The target is a Lachnospiraceae protein annotated as an archaeal ATPase fused to a C-terminal DUF234 domain, and the sequence used here may be just one domain of it. The site has two neighbouring parts. One is helical, with Val4, Asp7, Met8, Lys10, Tyr11, Leu14 and Glu15 near the N-terminus and Tyr129 near the C-terminus. The other is a strand running from Lys28 to Gly34, beside a hydrophobic patch formed by its own Trp32 with Val55, Ile57, Ile91 and Tyr95.

Target sequence: MGSVFEDMCKYYTLEQGIQGKFDNFITKVGTWWGTELLLDSNNKKFQQSADIDVVGISDIDKTAVIGECKFKNEKIDKKIYDTLIRRSALISGKYRIIKYIFFSLSGYTEWFDSFNDTNVILLTIHDLYN

The binder is a 123-residue nanobody, and its starting sequence is: QVQLQESGGGLVQPGGSLRLSCAASGDTFRITVVGWYRQAPGHQRELVAVKFGSDVSFYTESVKGRFTISRDNARKMVYLQMNSLKPEDTAVYYCNALASSYEGGWALSYLYWGQGTQVTVSS

Structure prediction before any mutation:
């Protein structure tokens, strides 16, 4: 079921993006896999696996939107938000990141109650196709 | 690369039925999502139905219970069965498909559209 939800997120992103709804013109959507370089508690570099569930790409503008899809019983929290923001650096050398999109089955924690960053879009499954 | 071609449109009386077909060619194994949209003159293109995988479908409220999206992978066909048609269903109907390819740490997906088929519901 997780792959179906990711397809829902990608289809939504592309369908909305070709209409300019993210302030760019998205012509393709992707999922990215690779590694990220982090620091441990001793300030030593290490690599770990990383993914970005949704990357909506505008080749014309060299811009992108990136997104996280959470198809679980738990709400999206600050940690998940911070992780996506951090991971934008993995593709920002190729594309300027203009929006961040979150797709949640179960909603968002109260950390988001006063959230007002216009570059961040918070969606639930009910927002996608109803 | 995927190519889509609709057929089955036409003129039908209110209360009638029509089955739209969408023939897919090219890399059809990579299609993960299929959908039908429609556009009436002077209106934006709107979602009618979308199908994710084998058992998850969504319909716009005005067609729910009357229209059914289906997919036959062996025949490379997508269908829209339209029953109890109303004048407000008059539009050009488009099929689309999301198809992916994999390269070097990426799964890139593109949305492919057909050319459209006219459905006219009038007495």
């Amino acid at each position: 079921m997780g792959s179906v939800f990711e397809d829902m997120c990608k289809y939504y992103t592309l369908e909305q993006g070709i209409q300019g709804k993210f302030d760019n013109f998205i012509t393709k959507v992707g999922t990215w896999w690779g590694t990220e370089l982090l620091l441990d508690s001793n300030n030593k570099k290490f690599q770990q696996s990383a993914d970005i569930d949704v990357v909506g790409i505008s080749d014309i503008d060299k811009t992108a939107v990136i997104g996280e899809c959470k198809f679980k019983n738990e709400k999206i929290d600050k940690k998940i938000y911070d992780t996506l923001i951090r991971r934008s650096a993995l593709i920002s050398g190729k594309y300027r990141i203009i929006k961040y999109i979150f797709f949640s089955l179960s909603g968002y924690t109260e950390w988001f109650d006063s959230f007002n960053d216009t570059n961040v879009i918070l969606l639930t499954i009910h927002d996608l196709y109803n | 690369q995927v190519q889509l071609q609709e057929s089955g449109g036409g003129l039908v009386q209110p209360g009638g039925s029509l089955r739209l077909s969408c023939a897919a060619s090219g890399d059809t194994f990579r299609i993960t999502v299929v959908g039908w949209y429609r556009q009436a003159p002077g209106h934006q293109r709107e979602l009618v139905a979308v199908k994710f995988g084998s058992d998850v479908s969504f319909y716009t409220e005005s067609v729910k219970g009357r229209f059914t999206i289906s997919r036959d992978n062996a025949r490379k066909m997508v269908y829209l069965q339209m029953n109890s048609l109303k004048p407000e269903d008059t539009a050009v109907y488009y099929c689309n498909a999301l198809a992916s390819s994999y390269e070097g740490g990426w799964a890139l997906s593109y949305l492919y559209w057909g050319q459209g088929t006219q459905v006219t519901v009038s007495s």

Its CDR2 and nearby residues cover the helical surface, while CDR3 pairs with the target strand through backbone hydrogen bonds. Both chains are numbered sequentially, with no antibody scheme. All structures and outcomes here are computed predictions, untested at the bench. Each round mutates the template, meaning the best design so far, and is compared with it.

We begin with L111R in CDR3, where the leucine lies against target Tyr11 and Leu14. Predicted affinity decreases. The arginine rests on target Ile18 instead, and the binder also loses packing between Val33 and target Asp7 and between Asn96 and target Tyr11. It appears to give up a hydrophobic seat without finding a partner for its charge.

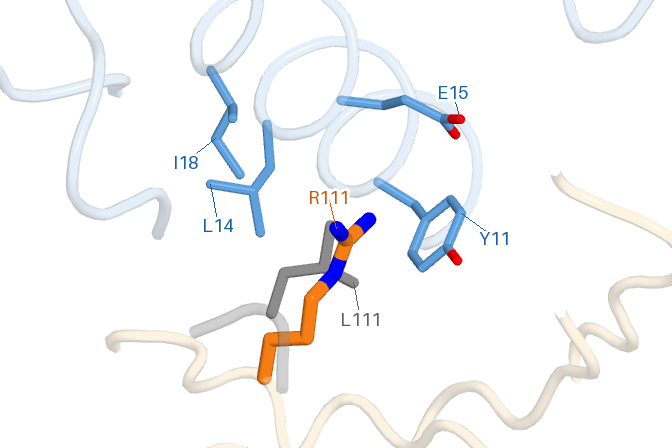
L111R beside target Tyr11, Leu14, Glu15 and Ile18, with the old side chain in gray, the new one in orange and target residues in blue. Here and below, any dashes link polar atoms that lie close in one sampled model; some don't hold up in repeat predictions, and the text doesn't count them.

L111H replaces the same leucine, on Tyr11 and Leu14, with a compact polar ring. The predicted effect is negative. Histidine keeps both partners, though binder Asn96 again stops packing on Tyr11. A polar ring may simply gain less than leucine from being buried there.

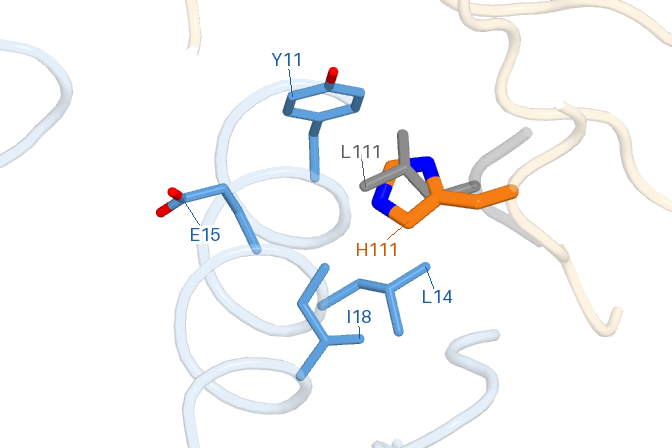
L111H with target Tyr11, Leu14, Glu15 and Ile18.

Next comes L98Y, at a CDR3 leucine that also touches target Tyr11. Predicted affinity is essentially unchanged, so the template stays. Tyrosine spreads across target Lys10, Tyr11, Leu14 and Val29, and binder Thr32 gains a hydrogen bond to target Asp7. However, binder Asn96 and Ser109 lose their packing on Tyr11 and Val29, so gains and losses may cancel.

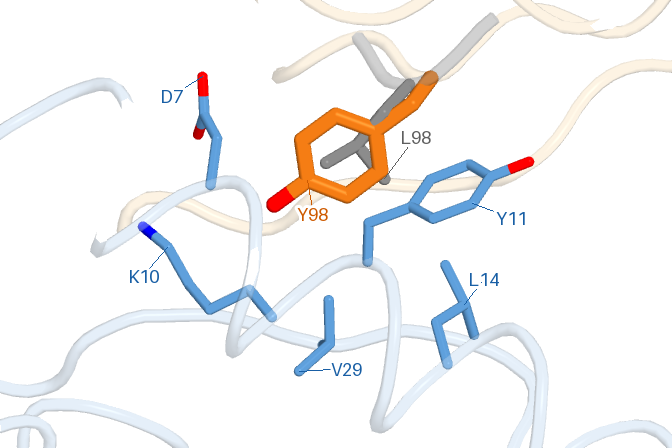
L98Y among target Asp7, Lys10, Tyr11, Leu14 and Val29.

W106F shrinks the CDR3 tryptophan that sits on target Trp32, Val55, Ile57 and Ile91. Here predicted affinity decreases. Phenylalanine holds Trp32 and Val55 but misses both isoleucines, which suggests that in this template the smaller ring covers the patch less well.

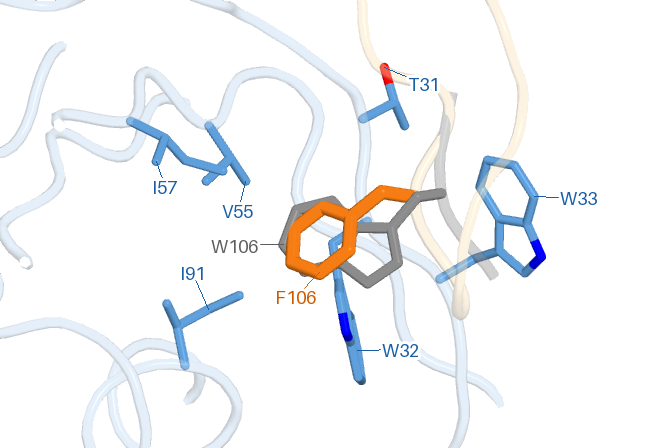
W106F against target Trp32, Val55, Ile57 and Ile91.

G105Q adds a side chain next door, where glycine makes only a backbone hydrogen bond with target Trp33. The predicted effect is positive, and G105Q enters the template. Glutamine preserves that bond, packs on target Trp32 and adds a side-chain hydrogen bond to the Trp33 backbone. Its amide probably reinforces the strand pairing, enough to outweigh the loss of binder Asn96's packing on Tyr11.

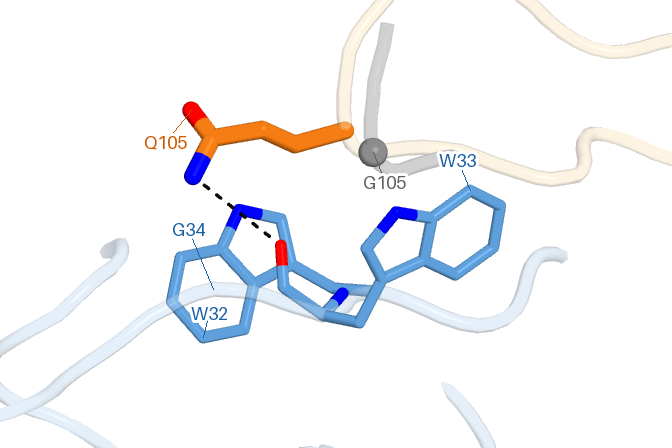
G105Q alongside target Trp32, Trp33 and Gly34.

N96Y changes that CDR3 asparagine, which still hydrogen-bonds to target Tyr11. Predicted affinity decreases. The new tyrosine both bonds to Tyr11 and packs against it, and binder Leu108 picks up target Lys28, so the contacts do not explain the loss.

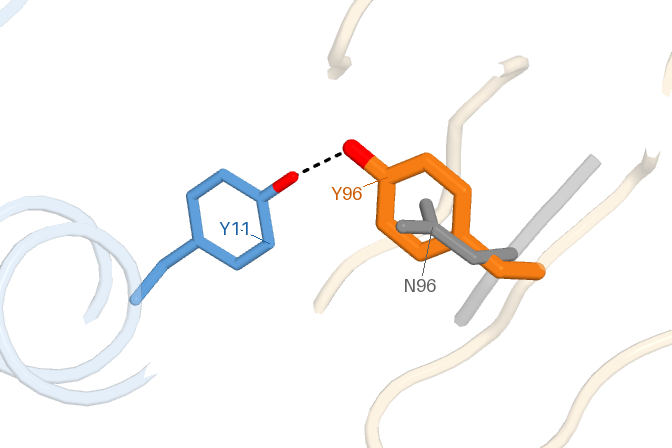
N96Y next to target Tyr11.

The next round combines F52W, V56I, Q105W and W106R. In CDR2, Phe52 covers target Asp7, Met8, Tyr11 and Tyr129, and Val56 touches Val4. In CDR3, Gln105 engages target Trp32 and Trp33, while Trp106 occupies the hydrophobic patch, now including Tyr95. The predicted effect is strongly negative, and the complex can no longer be modelled reliably. Putting a charge into that patch is a plausible cause, but no one mutation can be singled out.

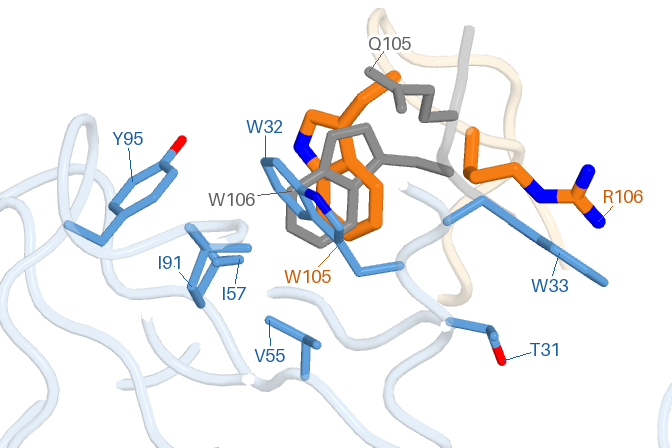
W106R and Q105W with target Trp32, Trp33, Val55, Ile57, Ile91 and Tyr95.

F58I alters a CDR2 phenylalanine that contacts target Met8 and Tyr129. The predicted effect is neutral, and the template is retained. Isoleucine keeps only Tyr129, while binder Leu47 and Val56 gain contacts with target Tyr129 and Met1, respectively. With its neighbours apparently compensating, this position seems not to need a ring.

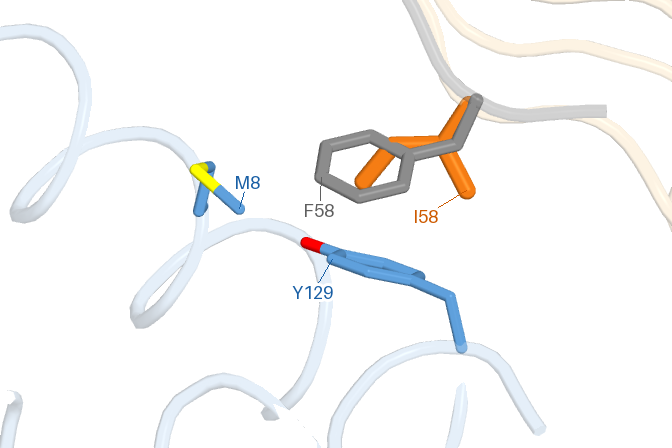
F58I near target Met8 and Tyr129.

A107L enlarges a CDR3 alanine that pairs with the backbone of target Thr31 and touches Trp33. Predicted affinity increases, and the leucine is carried forward. Its partners are the same as alanine's. It may bury more surface or favour an extended backbone, but the contacts alone do not show why it helps.

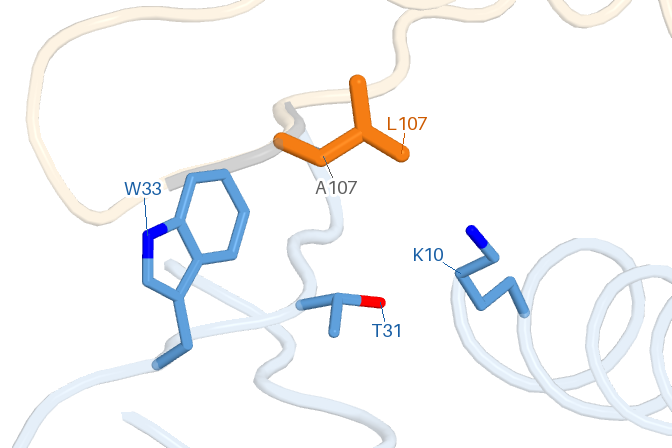
A107L with target Lys10, Thr31 and Trp33.

W106F is now tried on this newer template, where the tryptophan spans target Trp32, Val55, Ile57, Ile91 and Tyr95. Predicted affinity decreases sharply. Phenylalanine reaches only Trp32 and Ile57, and a new hydrogen bond from binder Tyr37 to target Glu15 does not make up the difference. Again the smaller ring seems to underfill the patch in this setting.

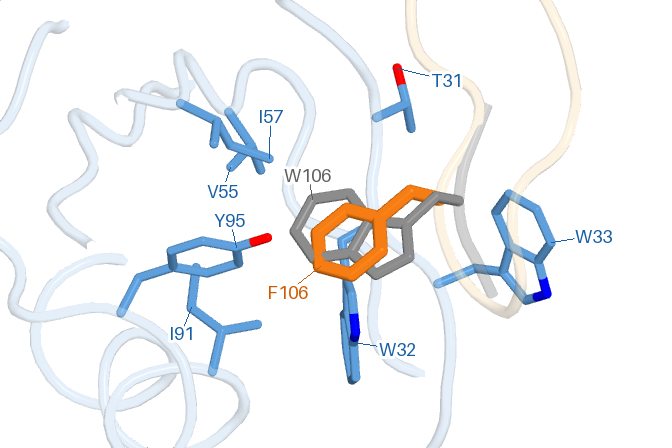
W106F facing target Trp32, Val55, Ile57, Ile91 and Tyr95.

S109L changes a CDR3 serine that packs on target Val29 and pairs with its backbone. The predicted effect is large and negative. Leucine keeps both interactions and adds target Lys10, but binder Val33, Trp106 and Leu111 lose their contacts with Asp7, Tyr95 and Tyr11, respectively. The extra bulk may shift the binder in a way these surroundings cannot absorb.

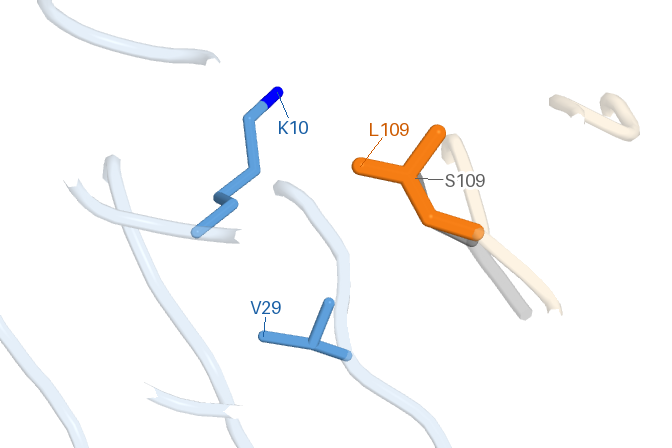
S109L beside target Lys10 and Val29.

Then F58I, W106F, S109L and L111R are made together. Beforehand, Phe58 touches target Met8 and Tyr129, Trp106 covers the hydrophobic patch, Ser109 pairs with Val29, and Leu111 lies on Tyr11 and Leu14. Predicted affinity increases, and all four enter the template, although none helped alone.

Arg111 now forms a salt bridge with target Glu15, which it did not do as a single mutation. Phe106 reaches target Trp32, Val55, Ile57 and Tyr95, Leu109 holds Lys10 and Val29, and Ile58 keeps Tyr129. Elsewhere, binder Val56 gains target Met8, binder Val33 leaves Asp7 and Tyr11, and binder Phe52 leaves Tyr129. The binder probably settles a little differently, in a position that suits these side chains together, though this round cannot apportion the credit.

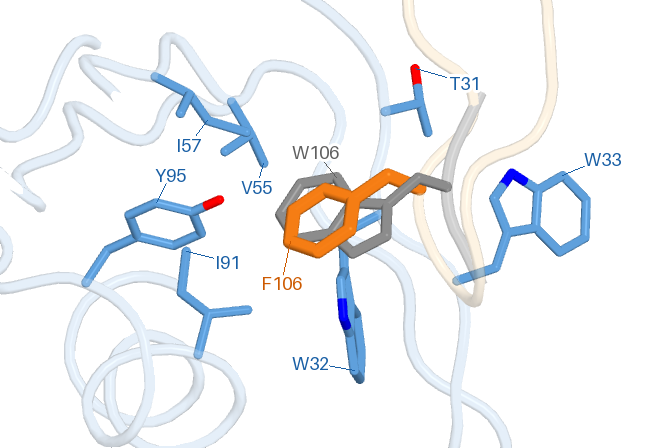
W106F, one of this round's mutations, with target Trp32, Val55, Ile57, Ile91 and Tyr95.

F106W restores the tryptophan, replacing the phenylalanine on target Trp32, Val55, Ile57 and Tyr95. The predicted effect is negative, so phenylalanine stays. Tryptophan keeps those partners and regains Ile91, which means coverage cannot be the whole story. The preference has reversed with the background, perhaps because the larger ring fits poorly with the rearranged interface.

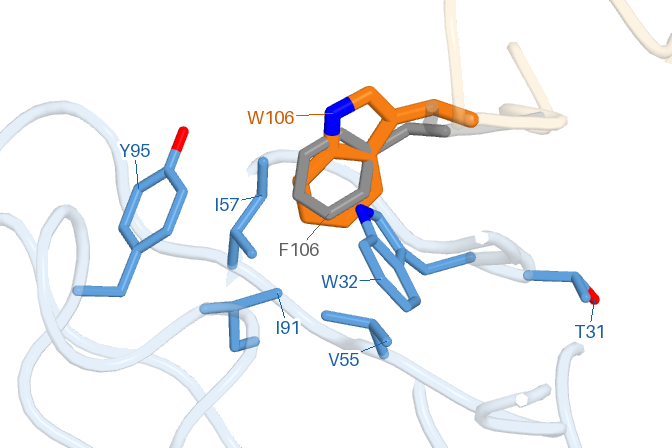
F106W against target Trp32, Val55, Ile57, Ile91 and Tyr95.

V50R, L107I, L108T and R111W also arrive as a group. Val50 in CDR2 rests on target Tyr11, Leu107 pairs with Thr31, Leu108 only grazes Lys28, Val29, Gly30 and Ile57, and Arg111 makes the salt bridge to Glu15. Predicted affinity decreases steeply, and no dependable binding mode emerges. Losing the salt bridge or crowding Tyr11 with arginine could each contribute, but the effects cannot be separated.

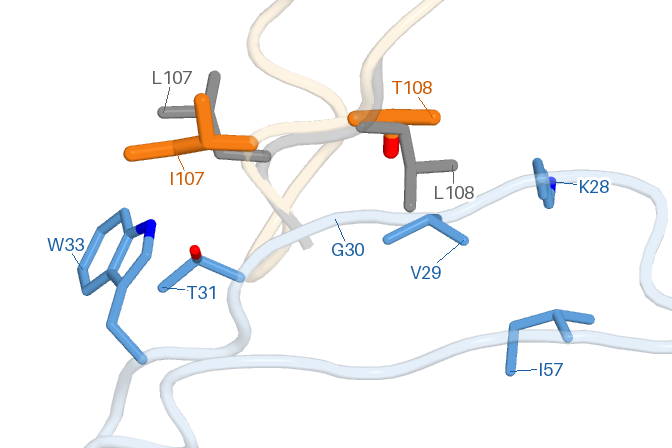
L107I and L108T along target Lys28, Val29, Gly30, Thr31, Trp33 and Ile57.

G53F puts a ring on a CDR2 glycine that just brushes target Val4. Predicted affinity decreases. The phenylalanine finds no consistent partner on the target, so it may cost the loop a glycine-friendly conformation while offering nothing in return.

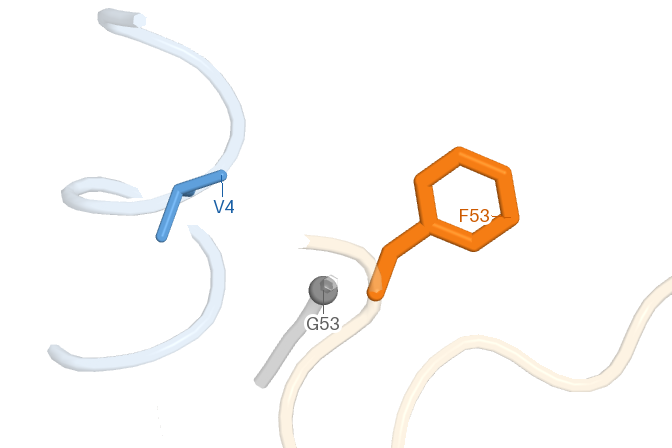
G53F near target Val4.

The best design overall therefore carries F58I, G105Q, W106F, A107L, S109L and L111R. Its predicted affinity is far higher than that of the starting nanobody, and its interface is modelled with confidence.

Final sequence: QVQLQESGGGLVQPGGSLRLSCAASGDTFRITVVGWYRQAPGHQRELVAVKFGSDVSIYTESVKGRFTISRDNARKMVYLQMNSLKPEDTAVYYCNALASSYEGQFLLLYRYWGQGTQVTVSS

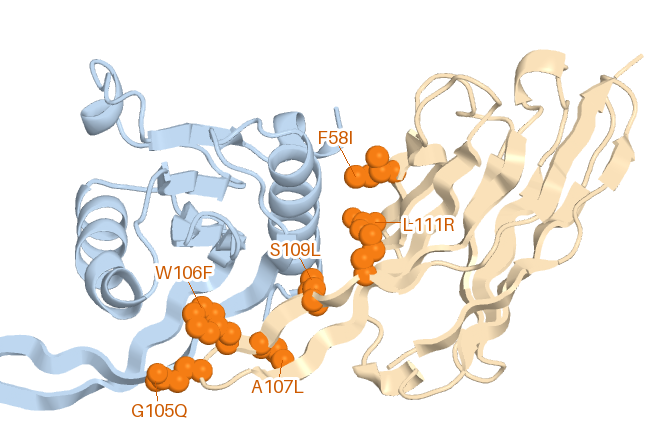
The final complex, with the target in pale blue, the binder in pale orange and the side chains that differ from the start as orange spheres.

Against this target, the predictions favour a CDR3 that pairs through binder positions 105, 107 and 109 with the backbone of target Trp33, Thr31 and Val29. Glutamine at 105 and leucine at 107 each help on their own. Position 106 does best with an aromatic ring on the patch around target Trp32, and the preferred size depends on context. Tryptophan is favoured with binder Ser109 and Leu111, and phenylalanine with Ile58, Leu109 and Arg111, where the arginine reaches target Glu15. That set is best kept together.

On the helical side, the best model uses hydrophobic binder residues at 50, 52, 56, 58 and 98 to cover target Val4, Met8, Tyr11, Leu14 and Tyr129, with framework Tyr37 hydrogen-bonding to Tyr11. Isoleucine suffices at 58, and tyrosine at 98 brings no predicted gain. The predictions argue against phenylalanine at 53, tyrosine at 96, histidine at 111, and introducing Leu109 or Arg111 alone. Arginine at 50 or 106 is suspect, although each was seen only among other mutations. Extra contacts are not enough by themselves, since several mutations add them and still lower predicted affinity.